User: The target is a bacterial type II toxin-antitoxin system toxin of the PemK/MazF family.

Target sequence: MIDLPFEAICKKGAVLLWKDYRFFDGEEKDKFIVILSKDNSLDPVLLILTTSQIDNYKRIQRLYLETFTIKKDEYNWFNKDTLLDFSKIAEHKKEELSAAFNAGKLKYCGGLKNNHLKEIDDIVYKSQIIEEYKIERIV

Starting minibinder: MSEEEKFFVRVAAKHPEAWAGLAKGKALRPLVQALEEARGRKLTDEEVMLYRAIARKYRELSPEEIRELYERYRRQ

Predicted complex (target, then binder):
């Protein structure tokens, strides 16, 4: 029950729940995010918004190759199979994330297991479609 | 320069927009496509990693400088 500062939890592999995340079209949803940045002193923070809408990805094999799926029940916080789409790595300012965290809108869930971090690193390291400046920030 | 570096520099020099994007940190895919066209085949994962390393070695060169490097080595 100790208040942790955002900087202590904003590490590679951190999973957080972002309450009422606002998409470009104005829609708001709760979204699990995964922090990818290996160096938390740098800004912006690189992260992925996860999705449970996996069927769309499976129908288009090429899009599925740049993804990683976490099966439900591997973590206490995911209730459905959860997909990370590495073609859509987002950038968010630390100030924005810290403000959301301090306002209670960004809740820490836990860290990814080492075997999952290894899978993520392998996908990012081999990618031809991720911008090279992002790859250097992740692996 | 190794033969793979010479090949890379030649392809990069002939595709200045793909090189400019990559040098600014954009994705590798457009230059990989150009390399594959020049080879006449798909590249292996190992070859892609090699060319990524070579691209990083020369990343500070503008398209004009990469072309100048190509012109210089081809005269030898």
């Amino acid at each position: 029950m100790i208040d942790l500062p955002f900087e202590a939890i904003c590490k590679k592999g951190a999973v957080l729940l972002w309450k009422d995340y606002r998409f470009f079209d104005g829609e708001e949803k709760d979204k699990f995010i995964v922090i990818l940045s290996k160096d938390n002193s740098l800004d912006p923070v690189l992260l992925i918004l996860t999705t449970s809408q996996i069927d769309n990805y499976k129908r288009i094999q090429r899009l599925y190759l740049e993804t990683f799926t976490i099966k439900k029940d591997e973590y206490n916080w995911f209730n459905k199979d959860t997909l990370l789409d590495f073609s859509k790595i987002a950038e968010h300012k630390k100030e924005e994330l810290s403000a959301a965290f301090n306002a209670g809108k960004l809740k820490y869930c836990g860290g990814l297991k080492n075997n999952h971090l290894k899978e993520i690193d392998d996908i990012v390291y081999k990618s031809q479609i991720i911008e090279e400046y992002k790859i250097e920030r992740i692996v | 320069m190794s033969e793979e570096e010479k090949f890379f520099v030649r392809v990069a020099a002939k595709h200045p927009e793909a090189w400019a994007g990559l040098a600014k940190g954009k994705a590798l895919r457009p230059l990989v496509q150009a390399l594959e066209e020049a080879r006449g085949r798909k590249l292996t994962d190992e070859e892609v990693m090699l060319y990524r390393a070579i691209a990083r070695k020369y990343r500070e060169l503008s398209p004009e400088e990469i072309r100048e490097l190509y012109e210089r080595y081809r005269r030898q």

Reply: Every structure and binding outcome here comes from computed predictions of the interface, not from measurement.

User: The first step combines p.Ala27Ser, p.Val48Lys and p.Met49Phe. Binder Ala27 touches target Ile129, Val48 touches target Gln128, and Met49 meets target Tyr125 and Lys126. Does the modelled binder hold on any differently?

Reply: Yes, it is predicted to lose much of its hold, so the starting design remains the incumbent. No reliable binding arrangement emerges. Replacing hydrophobic Val48 with a charged residue may hurt, but the three effects cannot be separated.

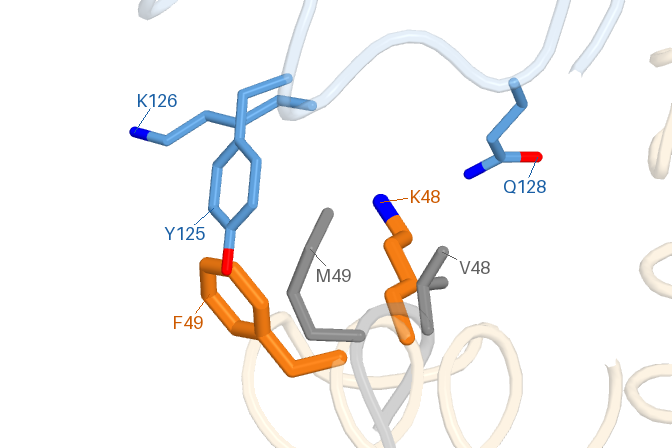
Binder p.Met49Phe and p.Val48Lys overlaid on the earlier pose near Tyr125, Lys126 and Gln128, with old side chains gray, new ones orange and target residues blue. These views use one predicted model apiece and draw its polar contacts as dashes; only those that persist from model to model count as bonds in the text.

User: Binder Gly25, in a loop, forms backbone hydrogen bonds with target Glu132 and Tyr133. Does p.Gly25Leu strengthen or weaken the predicted complex?

Reply: It weakens it in the model and is dropped. Leucine keeps those bonds and adds contact with both residues, but binder Arg52 loses its packing against Glu132, and binder Arg56 its salt bridge to target Glu136. Possibly this loop accommodates glycine more easily.

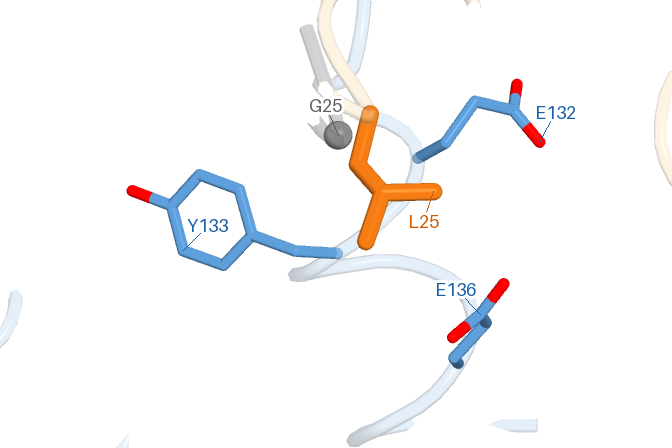
Binder p.Gly25Leu beside target Glu132, Tyr133 and Glu136.

User: Binder Ala27 touches Ile129, Arg52 bonds to the target backbone at Tyr125 and Ser127 and pairs with Glu132, and Arg59 pairs with Glu136. True or false: p.Ala27Gln, p.Arg52Tyr and p.Arg59Leu would boost predicted affinity.

Reply: False; predicted affinity falls sharply, and the model cannot place the binder with confidence. Removing two positive charges opposite target glutamates is a plausible cause.

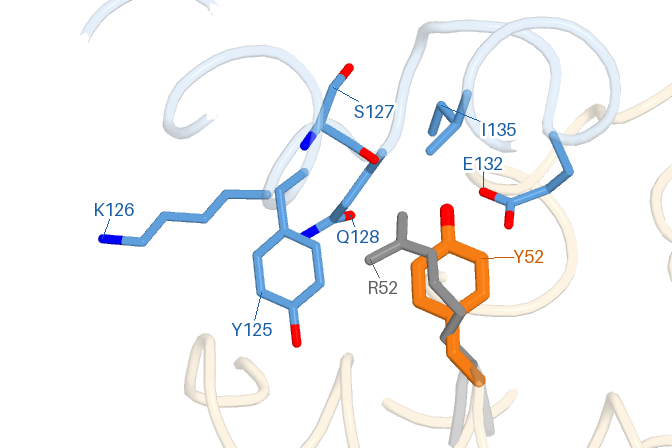
Binder p.Arg52Tyr overlaid on the earlier pose near target Tyr125, Ser127 and Glu132.

User: Binder Leu22 rests against Glu132, Met49 against Tyr125 and Lys126, and Arg59 pairs with Glu136. True or false: p.Leu22Phe, p.Met49Ser and p.Arg59Tyr weaken predicted binding.

Reply: True, it is predicted to become far weaker, with no dependable pose. Serine offers less packing surface than methionine and tyrosine cannot form a salt bridge, though neither effect is isolated.

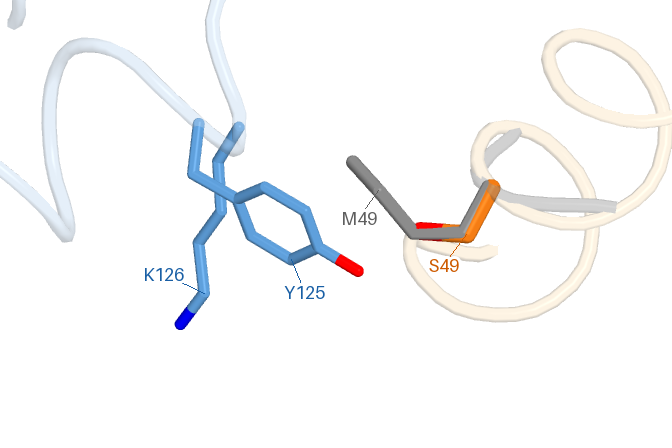
Binder p.Met49Ser overlaid on the earlier pose near target Tyr125 and Lys126.

User: Say we engineer in p.Leu22Phe alone, at that helix position touching target Glu132. Gain, loss or no real change in predicted binding?

Reply: A predicted gain, and this becomes the incumbent. Phe22 still touches Glu132, and its broad ring may fit there better. The previous step's loss therefore probably involved the other substitutions. The Arg52 packing and Arg56 bridge lost with p.Gly25Leu disappear here too, so neither seems essential.

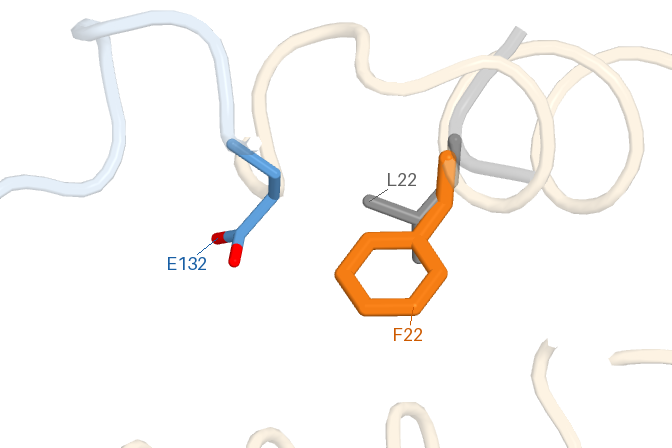
Binder p.Leu22Phe beside target Glu132.

User: With Phe22 in place, binder Gly25 still bonds to the backbone of Glu132 and Tyr133. What is the expected outcome of p.Gly25Leu here?

Reply: Probably diminished binding, so Gly25 stays. Leucine again keeps the bonds and leans on both target residues. Nothing is lost elsewhere, so the contacts don't explain the decline.

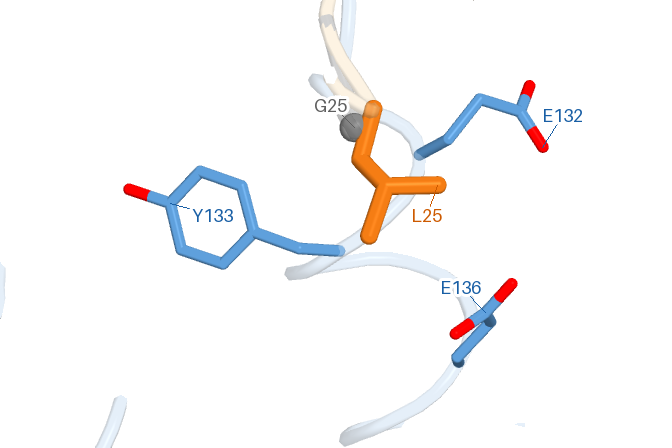
Binder p.Gly25Leu with target Glu132, Tyr133 and Glu136.

User: Binder Ala27 touches Ile129, Arg29 hydrogen-bonds to and rests on Gln128, and Arg52 holds Ser127 and Glu132. With p.Ala27Leu, p.Arg29Tyr and p.Arg52Tyr, does the modelled hold change?

Reply: Yes, the predicted hold is far poorer, and the binder finds no convincing position. Losing Arg52's charge may contribute, although both other substitutions also alter contact residues.

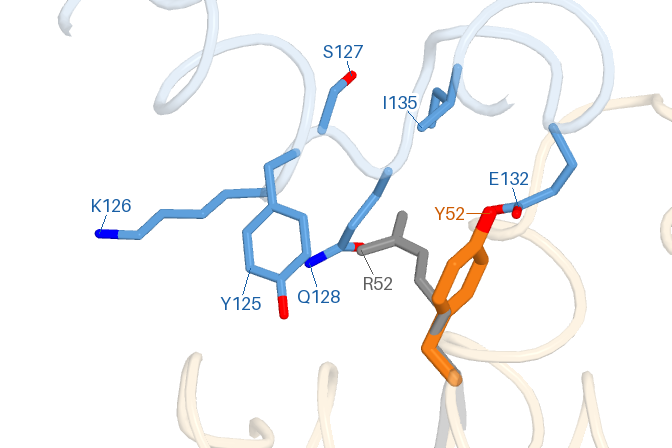
Binder p.Arg52Tyr overlaid on the earlier pose near target Ser127, Gln128 and Glu132.

User: Binder Val48 sits on a helix against target Gln128. Does p.Val48Glu strengthen or weaken the predicted complex?

Reply: It weakens it greatly in the model, leaving no trustworthy pose. Valine probably provides a compact nonpolar surface for Gln128, where a charge would be costly to bury. That would also fit the earlier variant containing Lys48.

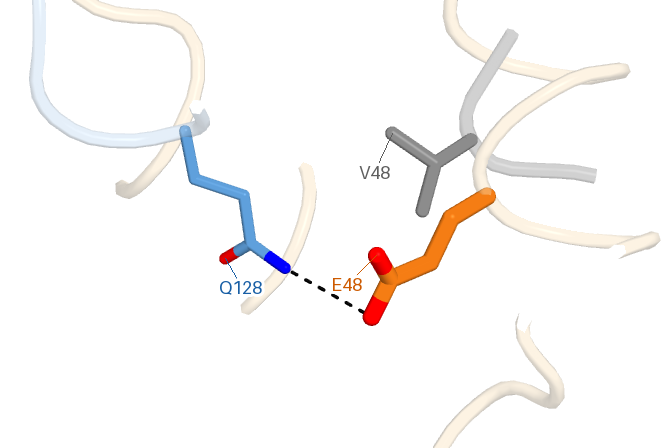
Binder p.Val48Glu beside target Gln128.

User: Binder Phe22 touches Glu132, Lys26 bonds to its backbone, and Arg52 engages both it and Ser127. True or false: p.Phe22Arg, p.Lys26Asp and p.Arg52Lys would boost predicted affinity.

Reply: False; predicted affinity drops steeply, and the placement becomes uncertain. Lysine retains the charge but lacks arginine's reach and multiple hydrogen-bonding groups. Losing the ring, or adding an acid near Glu132, could equally matter.

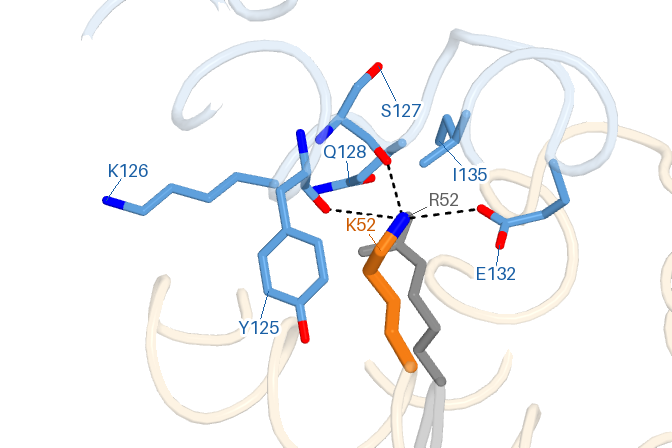
Binder p.Arg52Lys near target Ser127, Gln128 and Glu132.

User: Binder Ala27 lies in the loop against target Ile129. True or false: p.Ala27Val weakens predicted binding.

Reply: True, it is predicted to be weaker, and Ala27 stays. Valine reaches target Ile130 and Glu131 as well as Ile129, yet the extra contact brings no benefit. Its branching close to the backbone may strain the loop.

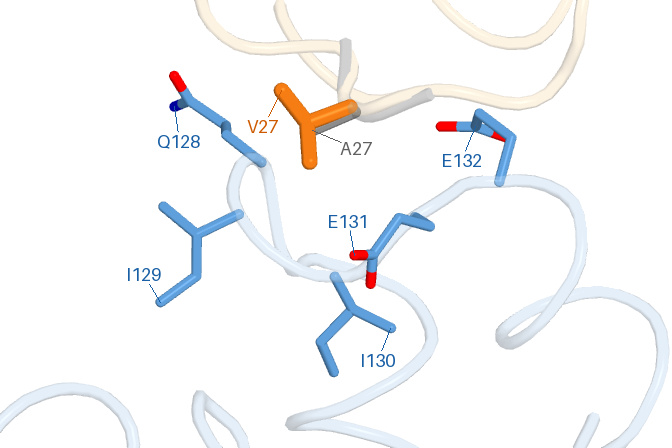
Binder p.Ala27Val beside target Ile129, Ile130 and Glu131.

User: Say we introduce p.Ala27Ser, p.Arg39Leu and p.Met49Arg. Binder Ala27 touches Ile129, Arg39 has no lasting target contact, and Met49 now touches only Tyr125. Gain, loss or no real change in the prediction?

Reply: A large predicted loss. Ser27 keeps Ile129 and bonds to the Gln128 backbone, while Leu39 still makes no lasting contact. Arg49 touches Tyr125 and Lys126 and forms a salt bridge with target Asp122, and binder Asp45 forms one with Lys126. However, Arg49 brings its positive charge close to that of Lys126. This repulsion may offset the new bonds, but no single cause is established.

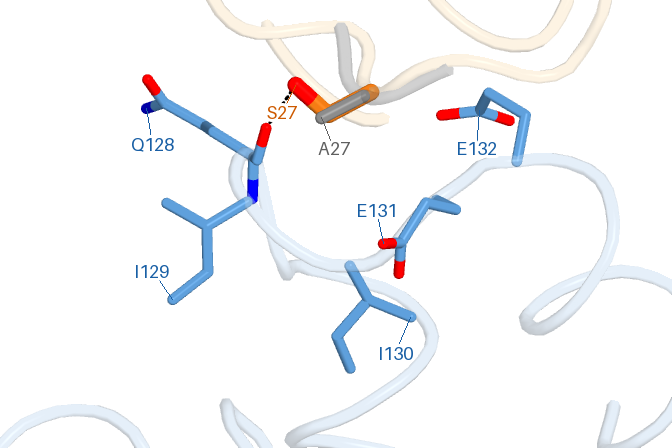
Binder p.Ala27Ser beside target Gln128 and Ile129.

User: Binder Phe22 lies against target Glu132. What is the expected outcome of p.Phe22Tyr?

Reply: Probably much diminished binding, so Phe22 stays. Tyrosine still touches Glu132, and the contacts alone don't account for the drop. Perhaps its hydroxyl lacks room or a partner in a spot that suits nonpolar side chains.

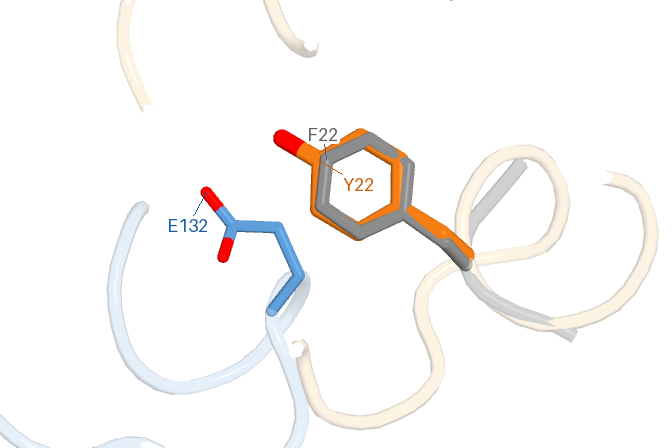
Binder p.Phe22Tyr beside target Glu132.

User: Binder Gly25 bonds to the backbone of Glu132 and Tyr133, Lys26 to that of Glu132, and Ala27 touches Ile129. If we swap in p.Gly25Leu, p.Lys26Gly and p.Ala27Pro, does the modelled hold change?

Reply: Yes, it is predicted to hold on better, and all three enter the incumbent alongside Phe22. The backbone bonds survive, Leu25 lies against Glu132 and Tyr133, and Pro27 touches Ile129 and Glu131. Leu25 alone was unfavorable twice, so its neighbors evidently matter. Gly26 may restore flexibility while proline steadies the loop, but no substitution can take sole credit.

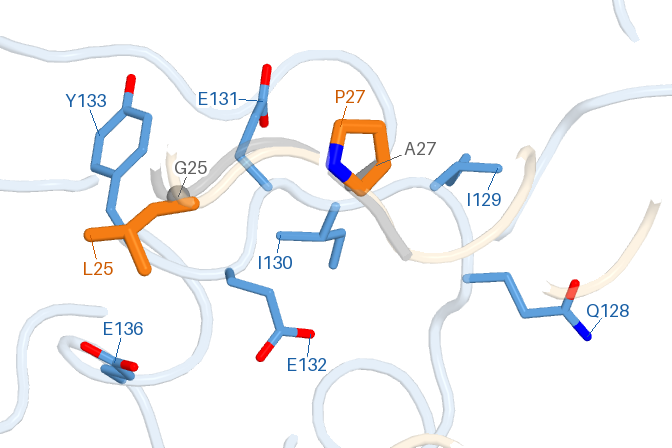
Binder p.Gly25Leu and p.Ala27Pro beside target Ile129, Glu131, Glu132 and Tyr133.

User: Binder Leu25 bonds to and touches Glu132 and Tyr133, while Gly26 and Leu28 make backbone bonds to Glu132 and Gln128 respectively. Do p.Leu25Pro, p.Gly26Glu and p.Leu28Phe strengthen or weaken the predicted complex?

Reply: They weaken it severely in the model, which settles on no clear pose. Proline has no backbone NH to donate, and Glu26 adds negative charge near target glutamates. Either could disrupt the loop's pairing, as could the bulkier Phe28.

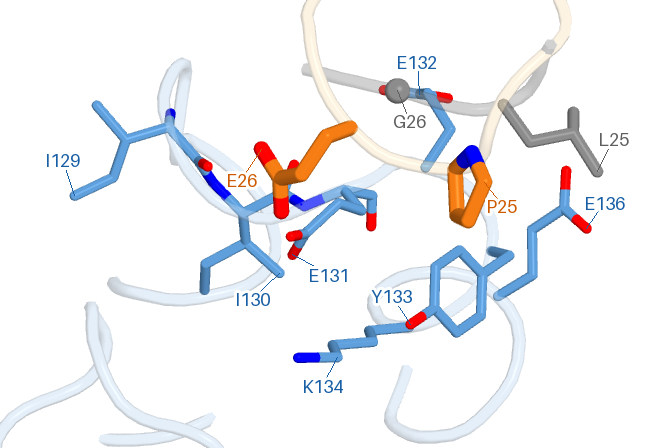
Binder p.Leu25Pro and p.Gly26Glu overlaid on the earlier pose near target Glu131, Glu132 and Tyr133.

User: Binder Leu25 meets Glu132 and Tyr133 through both backbone and side chain. True or false: p.Leu25Phe would boost predicted affinity.

Reply: False; predicted affinity falls a long way. Phenylalanine keeps the Glu132 backbone bond and touches Tyr133, but loses the bond to Tyr133 and the packing against Glu132. Binder Arg52 regains a bond to the Tyr125 backbone, which is not enough. The ring may push the loop out of alignment.

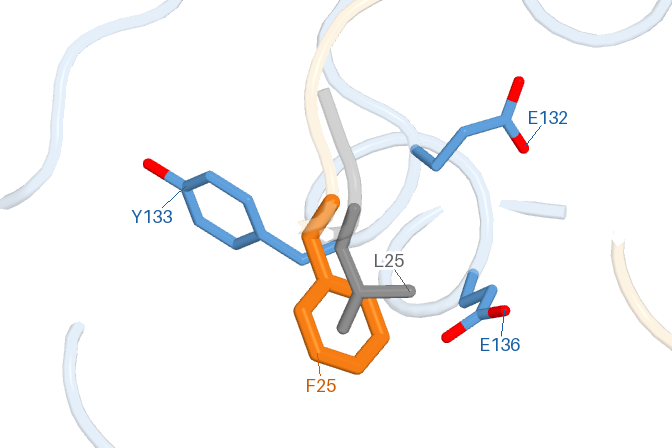
Binder p.Leu25Phe beside target Glu132, Tyr133 and Glu136.

User: Binder Pro27 rests against target Ile129 and Glu131. True or false: p.Pro27Thr weakens predicted binding.

Reply: True, it is predicted to be far weaker, with no well-defined pose. Threonine gives up proline's backbone constraint and branches like the valine tried earlier, so loop shape is a likely explanation.

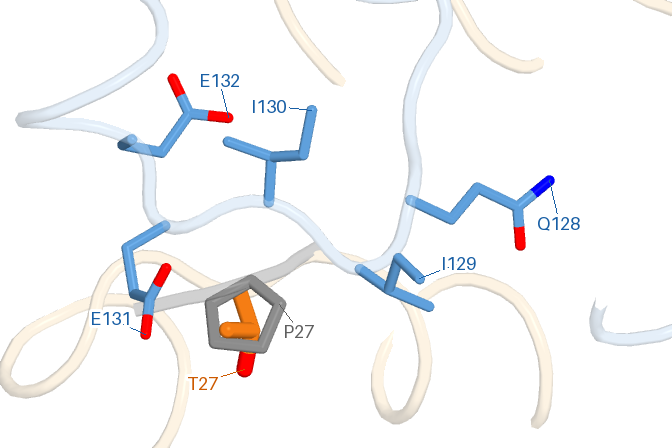
Binder p.Pro27Thr near target Ile129 and Glu131.

User: Say we introduce p.Val32Ile, p.Arg52Gln and p.Arg56Lys. Binder Val32 touches Gln128, Arg52 bonds to the Ser127 backbone, and both arginines form salt bridges with Glu132. Gain, loss or no real change in the prediction?

Reply: A heavy predicted loss, and the binder can no longer be placed reliably. One charge facing Glu132 is removed and the other shortened, which probably undermines that pairing. Isoleucine might also crowd Gln128.

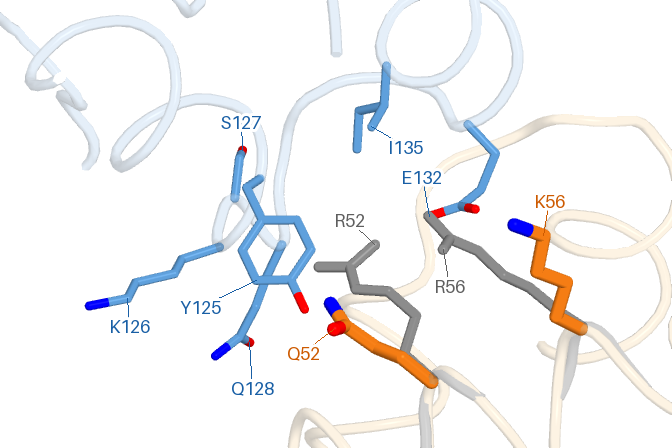
Binder p.Arg52Gln and p.Arg56Lys overlaid on the earlier pose near target Ser127, Gln128 and Glu132.

User: Binder Arg52 links the target's Ser127 backbone and Glu132 side chain. What is the expected outcome of p.Arg52Asn alone?

Reply: Probably far weaker binding, so the incumbent stands. No credible pose remains. Asparagine is neutral and probably too short to span both partners. This substitution isolates the importance of Arg52, consistent with the losses in variants carrying tyrosine, lysine or glutamine there.

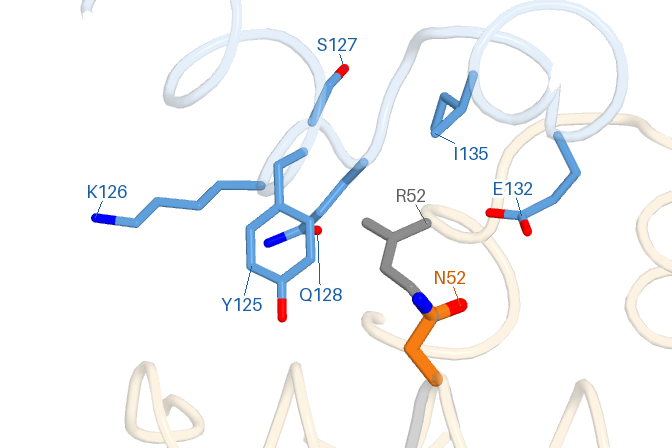
Binder p.Arg52Asn overlaid on the earlier pose near target Ser127 and Glu132.

User: Which design is best overall?

Reply: The incumbent carrying p.Leu22Phe, p.Gly25Leu, p.Lys26Gly and p.Ala27Pro. It is predicted to bind far better than the starting design, with a confidently modelled interface.

Its sequence is: MSEEEKFFVRVAAKHPEAWAGFAKLGPLRPLVQALEEARGRKLTDEEVMLYRAIARKYRELSPEEIRELYERYRRQ

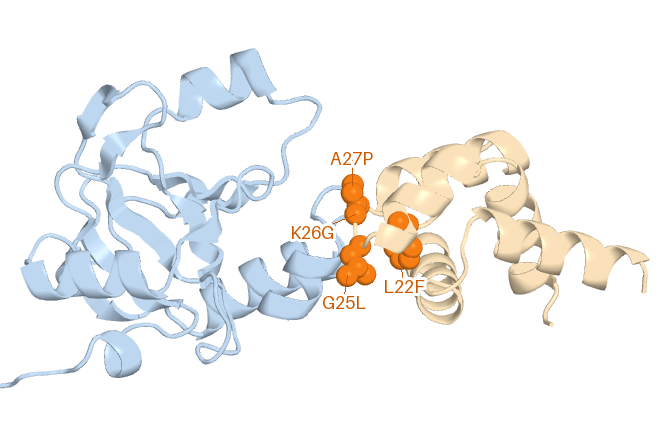
The whole final complex, with the target pale blue, the binder pale orange and side chains that differ from the start as orange spheres.

User: What does this target want from a binder?

Reply: The predictions favor a binder that grips target Tyr125 through Glu136, centered on Gln128 and Glu132. The binder's Leu25, Gly26 and Pro27 work as a set, with the first two bonding to the target backbone at Glu132 and, for Leu25, Tyr133, and proline covering Ile129 and Glu131. Binder Leu28 and Arg29 continue the backbone bonding at Gln128.

Around that loop, the predictions favor phenylalanine at binder position 22, compact nonpolar valine at 48, and arginine at 52 to reach both Ser127 and Glu132. Binder Val32 against Gln128, Met49 against Tyr125, and Arg56 and Arg59 opposite Glu132 and Glu136 complete the interface, though none was changed alone.

They disfavor tyrosine at 22, phenylalanine at 25, Leu25 without its accompanying loop substitutions, valine or threonine at 27, glutamate at 48, and replacing Arg52. Added contacts often accompany weaker predicted binding, so preserving the loop's fit and the arginine pairing appears to matter more.